Q: The target is ribosomal silencing factor RsfS from an Acidobacteriota bacterium, and the binder is a 68-residue miniprotein.
Target sequence: MLDSDTLELVREILAAAHDKKAFDVTALDVSGLTSFTDAFVLCSTSSDRHLDAVATEIRKRLKSQRKPLHIEGSGGGQWVLIDFADVIVHVFTEERRAFYNLEGLWGDAPLIEDQTDGAGIQGAAVDIEGEL
Starting binder: NEKLEKLKRQFKKNAQEQLKGKLKKLREAKESGDEEAYKRARQSVIELLIKLIKQGDEEYNKFMEELQ

Folding the sequences together gives this model.
Amino acid sequence: MLDSDTLELVREILAAAHDKKAFDVTALDVSGLTSFTDAFVLCSTSSDRHLDAVATEIRKRLKSQRKPLHIEGSGGGQWVLIDFADVIVHVFTEERRAFYNLEGLWGDAPLIEDQTDGAGIQGAAVDIEGEL
Amino acid sequence: NEKLEKLKRQFKKNAQEQLKGKLKKLREAKESGDEEAYKRARQSVIELLIKLIKQGDEEYNKFMEELQ
């Protein structure tokens, strides 16, 4: 189960990613599936420059709260991993995210339902992914 | 493109096979209560994940260069 500090960290990461217009932003609760971490956050970006902006904003927003244990990336700017211990963030360019499909390795993980746009209040039924 | 789909399948299969063993050892280390064993096993998982992604990135780049 995700504790409140981990959920708060995920929310800050999601807010930073959305502020820089990352897309297909996905947060997965893996605490019941693996001992490696408690949550994954995966983001898509349109370019290496966009990727850098998203990764920089995540690090900047969390600077006073959390120092990462590890930051790693490809030299070409196609992927960045930020390891906060209880949350691991992956920022990819779109084609490389599709190629790696890392979320498929933990495909049964529950989504963390903090995908709702904060600009509006949804009704009693949460319509997070839009209408089906 | 059939060649790209084969690379994707190879990457996924290779990642699953290599990570499976290390994730099992990590779970065992956590269940043991040995904090140092847990830390070492976790570091091994993160290093392997990084290695796998970088290798896949190199293979993807090589494939794309061959299309040019």
The structures and every effect on binding discussed here are computed predictions, not measurements. One variant of the starting design combines R27E in the binder's helix 1 with N61Q in helix 2. How does it compare?

A: It is inferior by the score, so the starting design remains the current lead. Arg27 has only a marginal contact with the target's Ser35, whereas Glu27 hydrogen-bonds to Thr34 and Ser35. At the other site, Asn61 hydrogen-bonds to the target's Arg96, and Gln61 holds no steady contact. The modelled pose also shifts, and binder Leu4 and Leu7 leave the target's Phe99. That lost nonpolar packing may outweigh the new polar contacts, but the pair doesn't show which substitution is responsible.

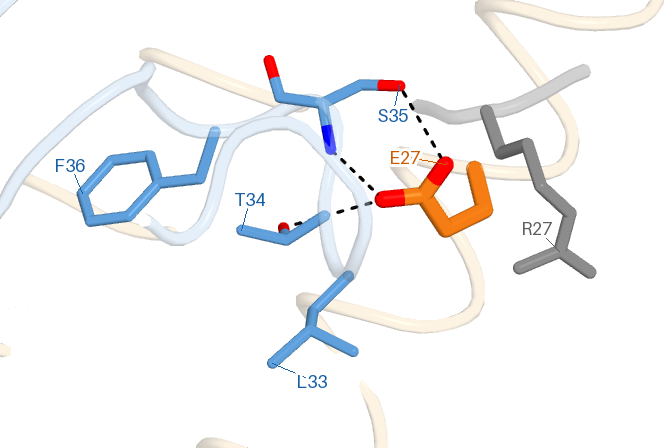
R27E in the binder, old side chain gray and new one orange, with the target's Leu33, Thr34, Ser35 and Phe36 in blue. In every panel, a dashed line is a polar contact in that particular model; the text goes by what most predictions agree on, which may be fewer bonds.

Q: Both V45P and L49K fall in helix 2, where Val45 and Leu49 pack against the target's Phe36. What does this variant do to the starting design?

A: It is far inferior by the score and is not kept. The model no longer places the binder with confidence, so there are no new contacts worth reading. A likely reason is that proline disfavors the middle of a helix while lysine puts a charge where a nonpolar side chain met Phe36. The two effects cannot be separated here.

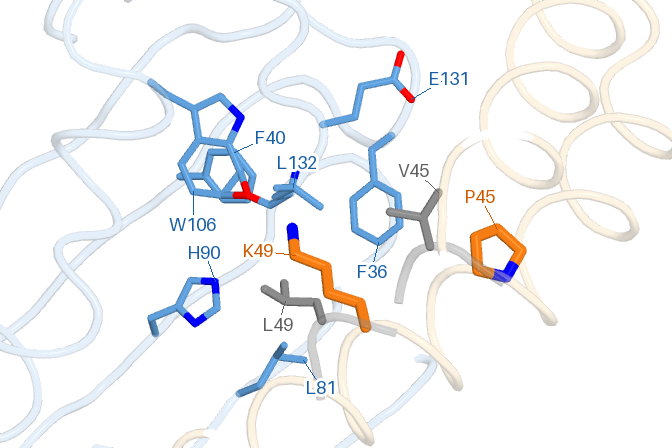
V45P and L49K in the binder, with target residues including Phe36, Leu81 and Trp106.

Q: Suppose the starting design instead takes Y38F and D57E, both in helix 2. Tyr38 hydrogen-bonds to the backbone of the target's Ser35, and Asp57 forms a salt bridge with Arg96 and a hydrogen bond with Tyr100. Does the pair matter?

A: Hardly: the variant is level with the current lead by the score, and neither substitution is carried forward. Phe38 loses the hydrogen bond but packs on Ser35. Glu57 keeps the salt bridge to the target's Arg96, adds a hydrogen bond to Ser74, and bonds to Tyr100 through its own backbone. Keeping the negative charge probably helps position 57 tolerate the longer side chain.

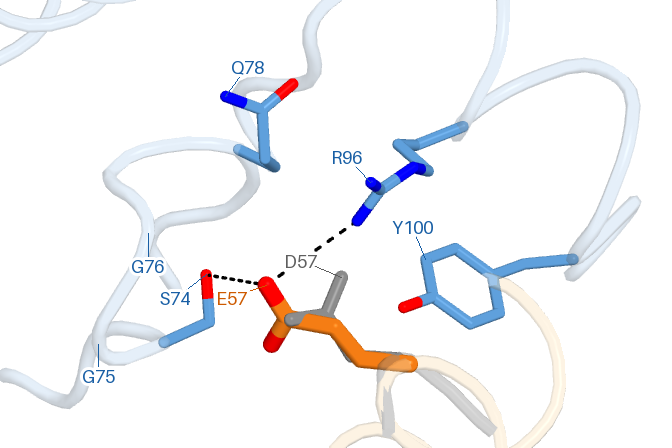
D57E in the binder, with target residues including Ser74, Arg96 and Tyr100.

Q: Now L7M and Y60S together. Leu7, in helix 1, packs on the target's Phe99; Tyr60, in helix 2, packs on Phe99 and Arg96. What happens?

A: This variant is far inferior by the score, and the current lead is unchanged. Neither Met7 nor Ser60 holds a steady contact with the target. The pose shifts too: Leu4 also leaves Phe99, while Leu23 gains packing on Phe36 and Trp106. Serine is too small to replace tyrosine's broad aromatic surface, which may be part of the loss, though L7M could contribute as well.

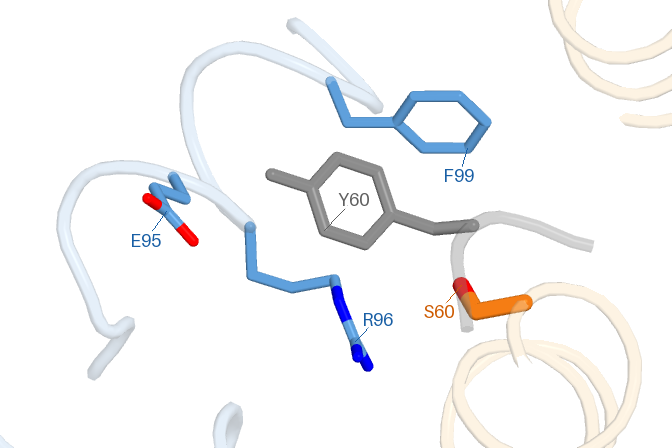
Y60S in the binder, with the target's Glu95, Arg96 and Phe99.

Q: What about three substitutions at once, K30Q in helix 1 with I46L and K54Y in helix 2? Lys30 packs on the target's Ser35, Ile46 on Phe36 and Leu81, and Lys54 pairs with Glu72 while packing on Trp79.

A: The triple variant is far inferior by the score and is dropped. Gln30 gains a hydrogen bond to Ser35. Leu46 trades Phe36 for His70, and Tyr54 hydrogen-bonds to Glu72 and the backbone of Gly73 but loses the salt bridge and its packing on Trp79. The pose moves, and Leu4 and Leu7 come away from Phe99. That displaced nonpolar contact may be the main cost, but no single substitution can be blamed.

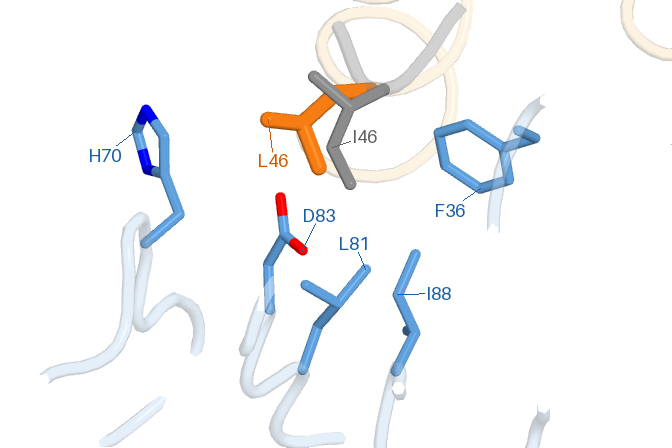
I46L in the binder, with the target's Phe36, His70, Leu81, Asp83 and Ile88.

Q: L23E is a lone substitution in helix 1, where Leu23 only grazes the target's Thr34 and Phe36. How does glutamate do?

A: The variant is superior by the score and becomes the current lead, so Glu23 is carried forward. Its side chain hydrogen-bonds to Thr34 and to the backbone of Ser35. Nearby, Leu19 gains packing on Trp106, although Phe11 loses its contact with Phe99 and Leu49 its contact with Phe36. A polar side chain probably suits this polar loop edge better than a leucine that is barely used.

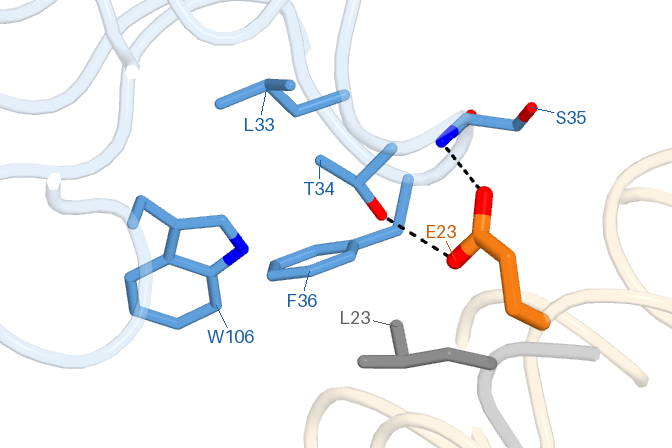
L23E in the binder, with the target's Leu33, Thr34, Ser35, Phe36 and Trp106.

Q: On that lead, L26A in helix 1 joins D57E and M64L in helix 2. Leu26 packs on the target's Ser35 and Phe36, Asp57 engages Arg96 and Tyr100, and Met64 has no steady contact. Is the combination useful?

A: It is superior by the score, and all three substitutions enter the current lead. Ala26 retains only a light touch on Ser35, Glu57 keeps the salt bridge to Arg96 and a backbone hydrogen bond to Tyr100, and Leu64 just reaches Arg96. Meanwhile Glu23 packs on Phe36 and Tyr38 on Ser35. The smaller alanine may let neighbors settle closer to the loop, but the gain belongs to the set, not to any one member.

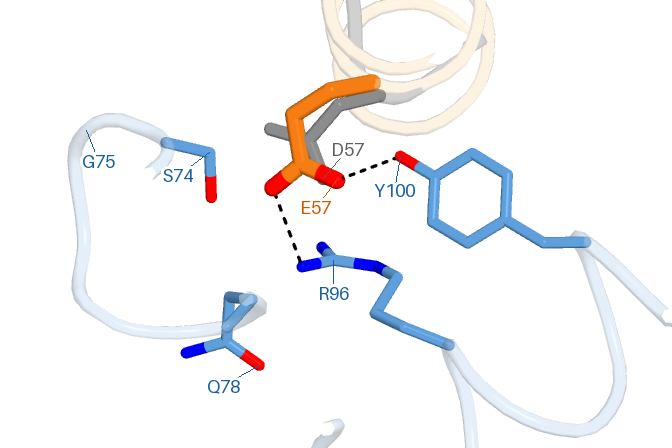
D57E in the binder, with target residues including Ser74, Arg96 and Tyr100.

Q: Consider L4R in helix 1 with I53K in helix 2. Leu4 packs on the target's Phe99; Ile53 packs on Trp79 and Tyr100 and makes a backbone hydrogen bond to Tyr100. Does adding two positive charges work?

A: No, the variant is far inferior by the score, and the lead stands. Arg4 forms a salt bridge with the target's Glu95 and still packs on Phe99. Lys53 reaches Glu72 and the backbone of Trp79 but loses Tyr100. Placing a charge among these aromatic residues is a plausible cost at position 53, though L4R was changed at the same time.

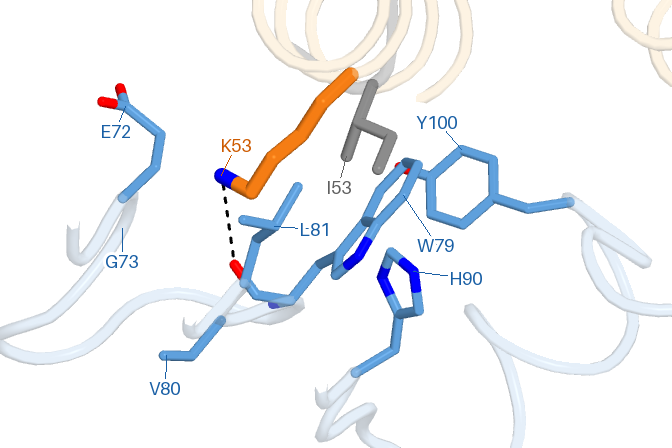
I53K in the binder, with target residues including Glu72, Trp79 and Tyr100.

Q: L7F keeps position 7 of helix 1 nonpolar but makes it aromatic, facing the target's Phe99. Is that a fair exchange?

A: By the score it is far inferior, so Leu7 stays. The listed contacts do not explain why: Phe7 still packs on Phe99, and Tyr60 even gains a contact with Glu95. The bulkier ring may simply fit poorly in the space leucine fills.

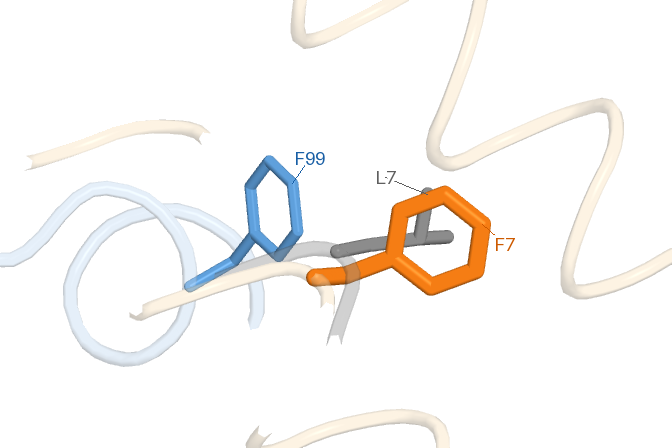
L7F in the binder, with the target's Phe99.

Q: I53M puts a longer, flexible nonpolar side chain at position 53 of helix 2, near the target's Trp79 and Tyr100. What changes?

A: Almost nothing in the ranking: the variant matches the current lead by the score, and Ile53 is retained. Met53 keeps both packing contacts and the backbone hydrogen bond to Tyr100, and also reaches Phe92 and Leu102. Ile50, however, loses its packing on Trp79. The shared nonpolar character probably explains the tolerance.

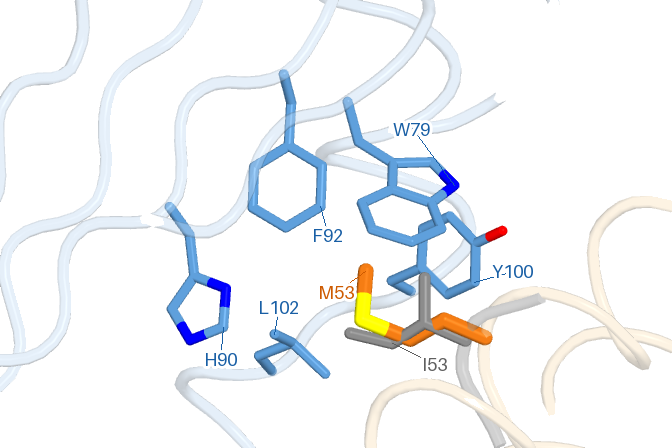
I53M in the binder, with target residues including Trp79, Phe92, Tyr100 and Leu102.

Q: R27E returns, this time on the current lead and paired with I46V in helix 2. Arg27 scarcely meets the target's Ser35, and Ile46 packs on Phe36 and Ile88. How does the pair fare?

A: It is superior by the score, and both substitutions join the current lead. Glu27 still only brushes Ser35. Val46 keeps Phe36 but gives up Ile88, while Glu23 gains a hydrogen bond to Trp106 and Glu57 packs on Arg96. The slimmer valine may ease the fit beside Phe36, but the two substitutions are not tested apart.

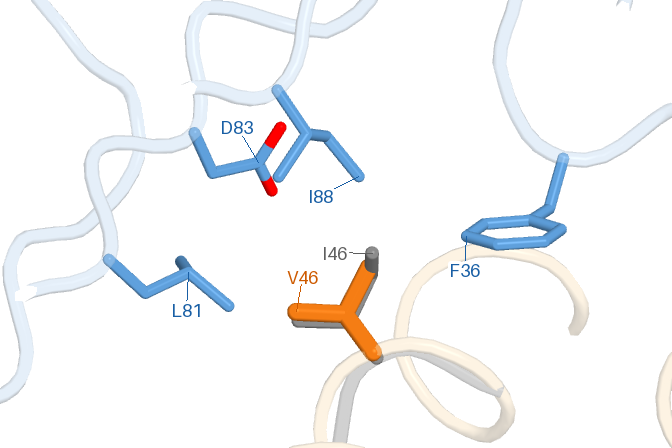
I46V in the binder, with the target's Phe36, Leu81, Asp83 and Ile88.

Q: Next come K12P and K30N in helix 1 with Y60Q in helix 2. Lys12 and Lys30 have only slight contacts, while Tyr60 packs on the target's Arg96 and Phe99. Can the lead absorb all three?

A: It cannot: the variant is far inferior by the score and is rejected. Pro12 and Asn30 make no steady contact. Gln60 still packs on Arg96 and Phe99 and adds a hydrogen bond to Arg96, yet Leu4 loses Phe99 and Ala15 loses Leu105. Proline's tendency to disrupt a helix is a reasonable suspect, but the other two changes prevent a firm assignment.

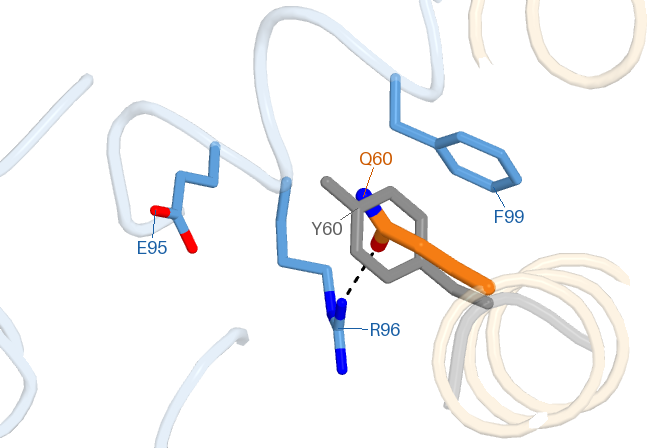
Y60Q in the binder, with the target's Glu95, Arg96 and Phe99.

Q: K8T and F11P both alter helix 1. Lys8 packs on the target's Phe99 and hydrogen-bonds to the backbone of Ala98, while Phe11 packs on Tyr100 and Leu102. What is the result?

A: The pair is far inferior by the score, leaving the lead as it was. Thr8 keeps Phe99 but loses the hydrogen bond, and Pro11 has no steady contact. Losing an aromatic side chain and gaining a helix-disrupting proline could both hurt, but this variant alone cannot separate position 11 from position 8.

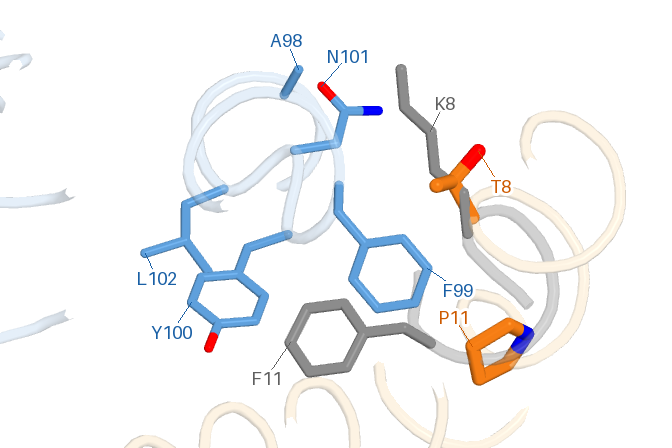
K8T and F11P in the binder, with the target's Ala98, Phe99, Tyr100, Asn101 and Leu102.

Q: Y38A strips position 38 of helix 2 back to a methyl group. Tyr38 packs on the target's Ser35 and hydrogen-bonds to its backbone. How much is lost?

A: By the score, essentially nothing: the variant is on a par with the current lead, which keeps Tyr38. Ala38 makes no steady contact at all, so the tyrosine's interactions with Ser35 seem to add little to predicted binding.

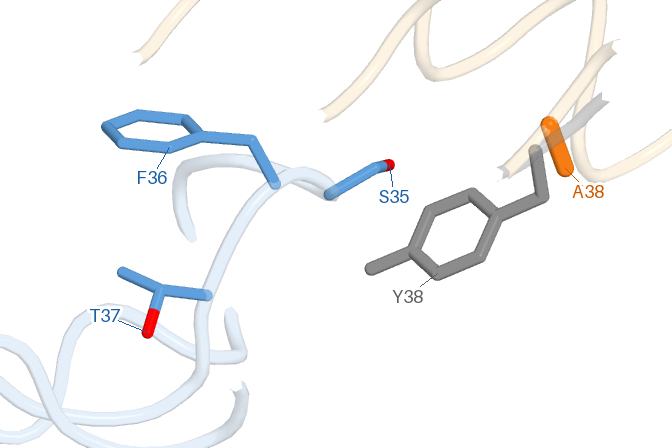
Y38A in the binder, with the target's Ser35, Phe36 and Thr37.

Q: K54E reverses the charge at position 54 of helix 2, where Lys54 forms a salt bridge with the target's Glu72 and packs on Trp79. Does the reversal count?

A: Not noticeably; it is equal to the lead by the score and is not adopted. Glu54 loses those contacts and sits near Glu72 with the same charge, which would normally be unfavorable. The contacts do not explain the unchanged result, though the salt bridge may matter little here.

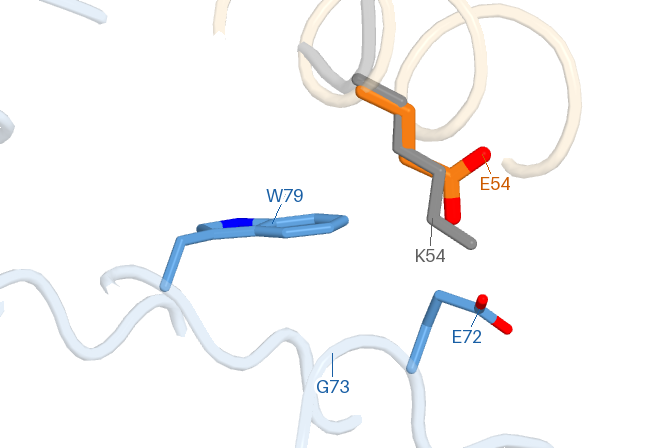
K54E in the binder, with the target's Glu72, Gly73 and Trp79.

Q: F11P can also be made by itself on the current lead, with Lys8 left in place. What does that show?

A: Alone, it is far inferior by the score, so Phe11 stays. Pro11 packs on the target's Leu105 but loses Tyr100 and Leu102, and Ile53 loses its backbone hydrogen bond to Tyr100. The substitution is therefore damaging without K8T, plausibly because it removes the aromatic ring and strains the helix.

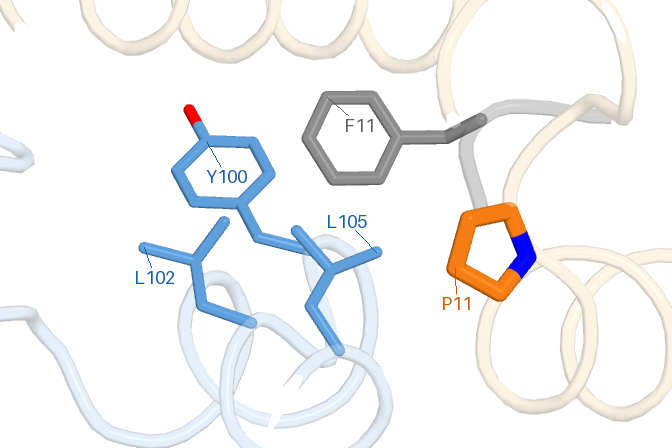
F11P in the binder, with the target's Tyr100, Leu102 and Leu105.

Q: Which design is the overall best, and what does it contain?

A: It is the lead set by R27E with I46V, and it is far superior to the starting design by the score. It carries L23E, L26A, R27E, I46V, D57E and M64L.
Final binder: NEKLEKLKRQFKKNAQEQLKGKEKKAEEAKESGDEEAYKRARQSVVELLIKLIKQGEEEYNKFLEELQ

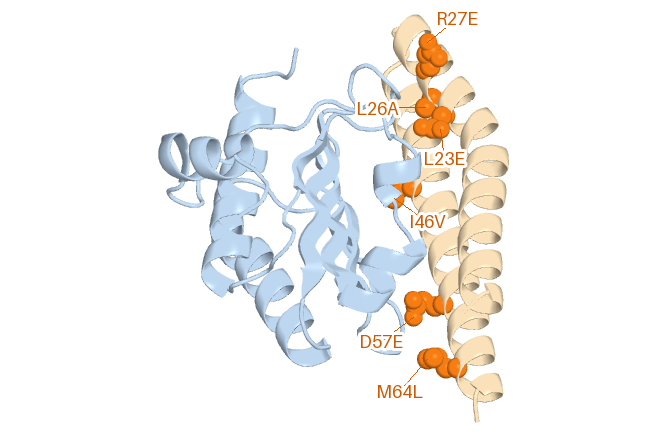
The whole final complex, target pale blue and binder pale orange, with side chains that differ from the start as orange spheres.

Q: What, then, does this target want from a binder?

A: The predictions favor two helices with a nonpolar core of contacts and selected polar groups around it. In helix 1, keep leucine at position 7 against the target's Phe99, since phenylalanine alone is far inferior, and keep Phe11 against Tyr100 and Leu102. Leu4 also packs on Phe99, but its one replacement was tested in company.

In helix 2, Val45 and Val46 meet Phe36. Position 53 wants a nonpolar side chain near Trp79 and Tyr100: isoleucine and methionine score alike, while lysine appears only in a poor pair. Tyr60 covers Phe99 and Arg96, and both variants replacing it fall far behind, though never with that change alone.

For polar contacts, glutamate at 23 is the clearest gain, beside Thr34 and Ser35. An acid at 57 suits Arg96, with aspartate and glutamate both workable. Positions 38 and 54 look permissive, so they are places to vary for other reasons.

Avoid proline within the helices: it is clearly harmful at 11 and suspect at 12 and 45. Be wary of charge at nonpolar contact sites such as 49 and 53, where the evidence comes only from combinations.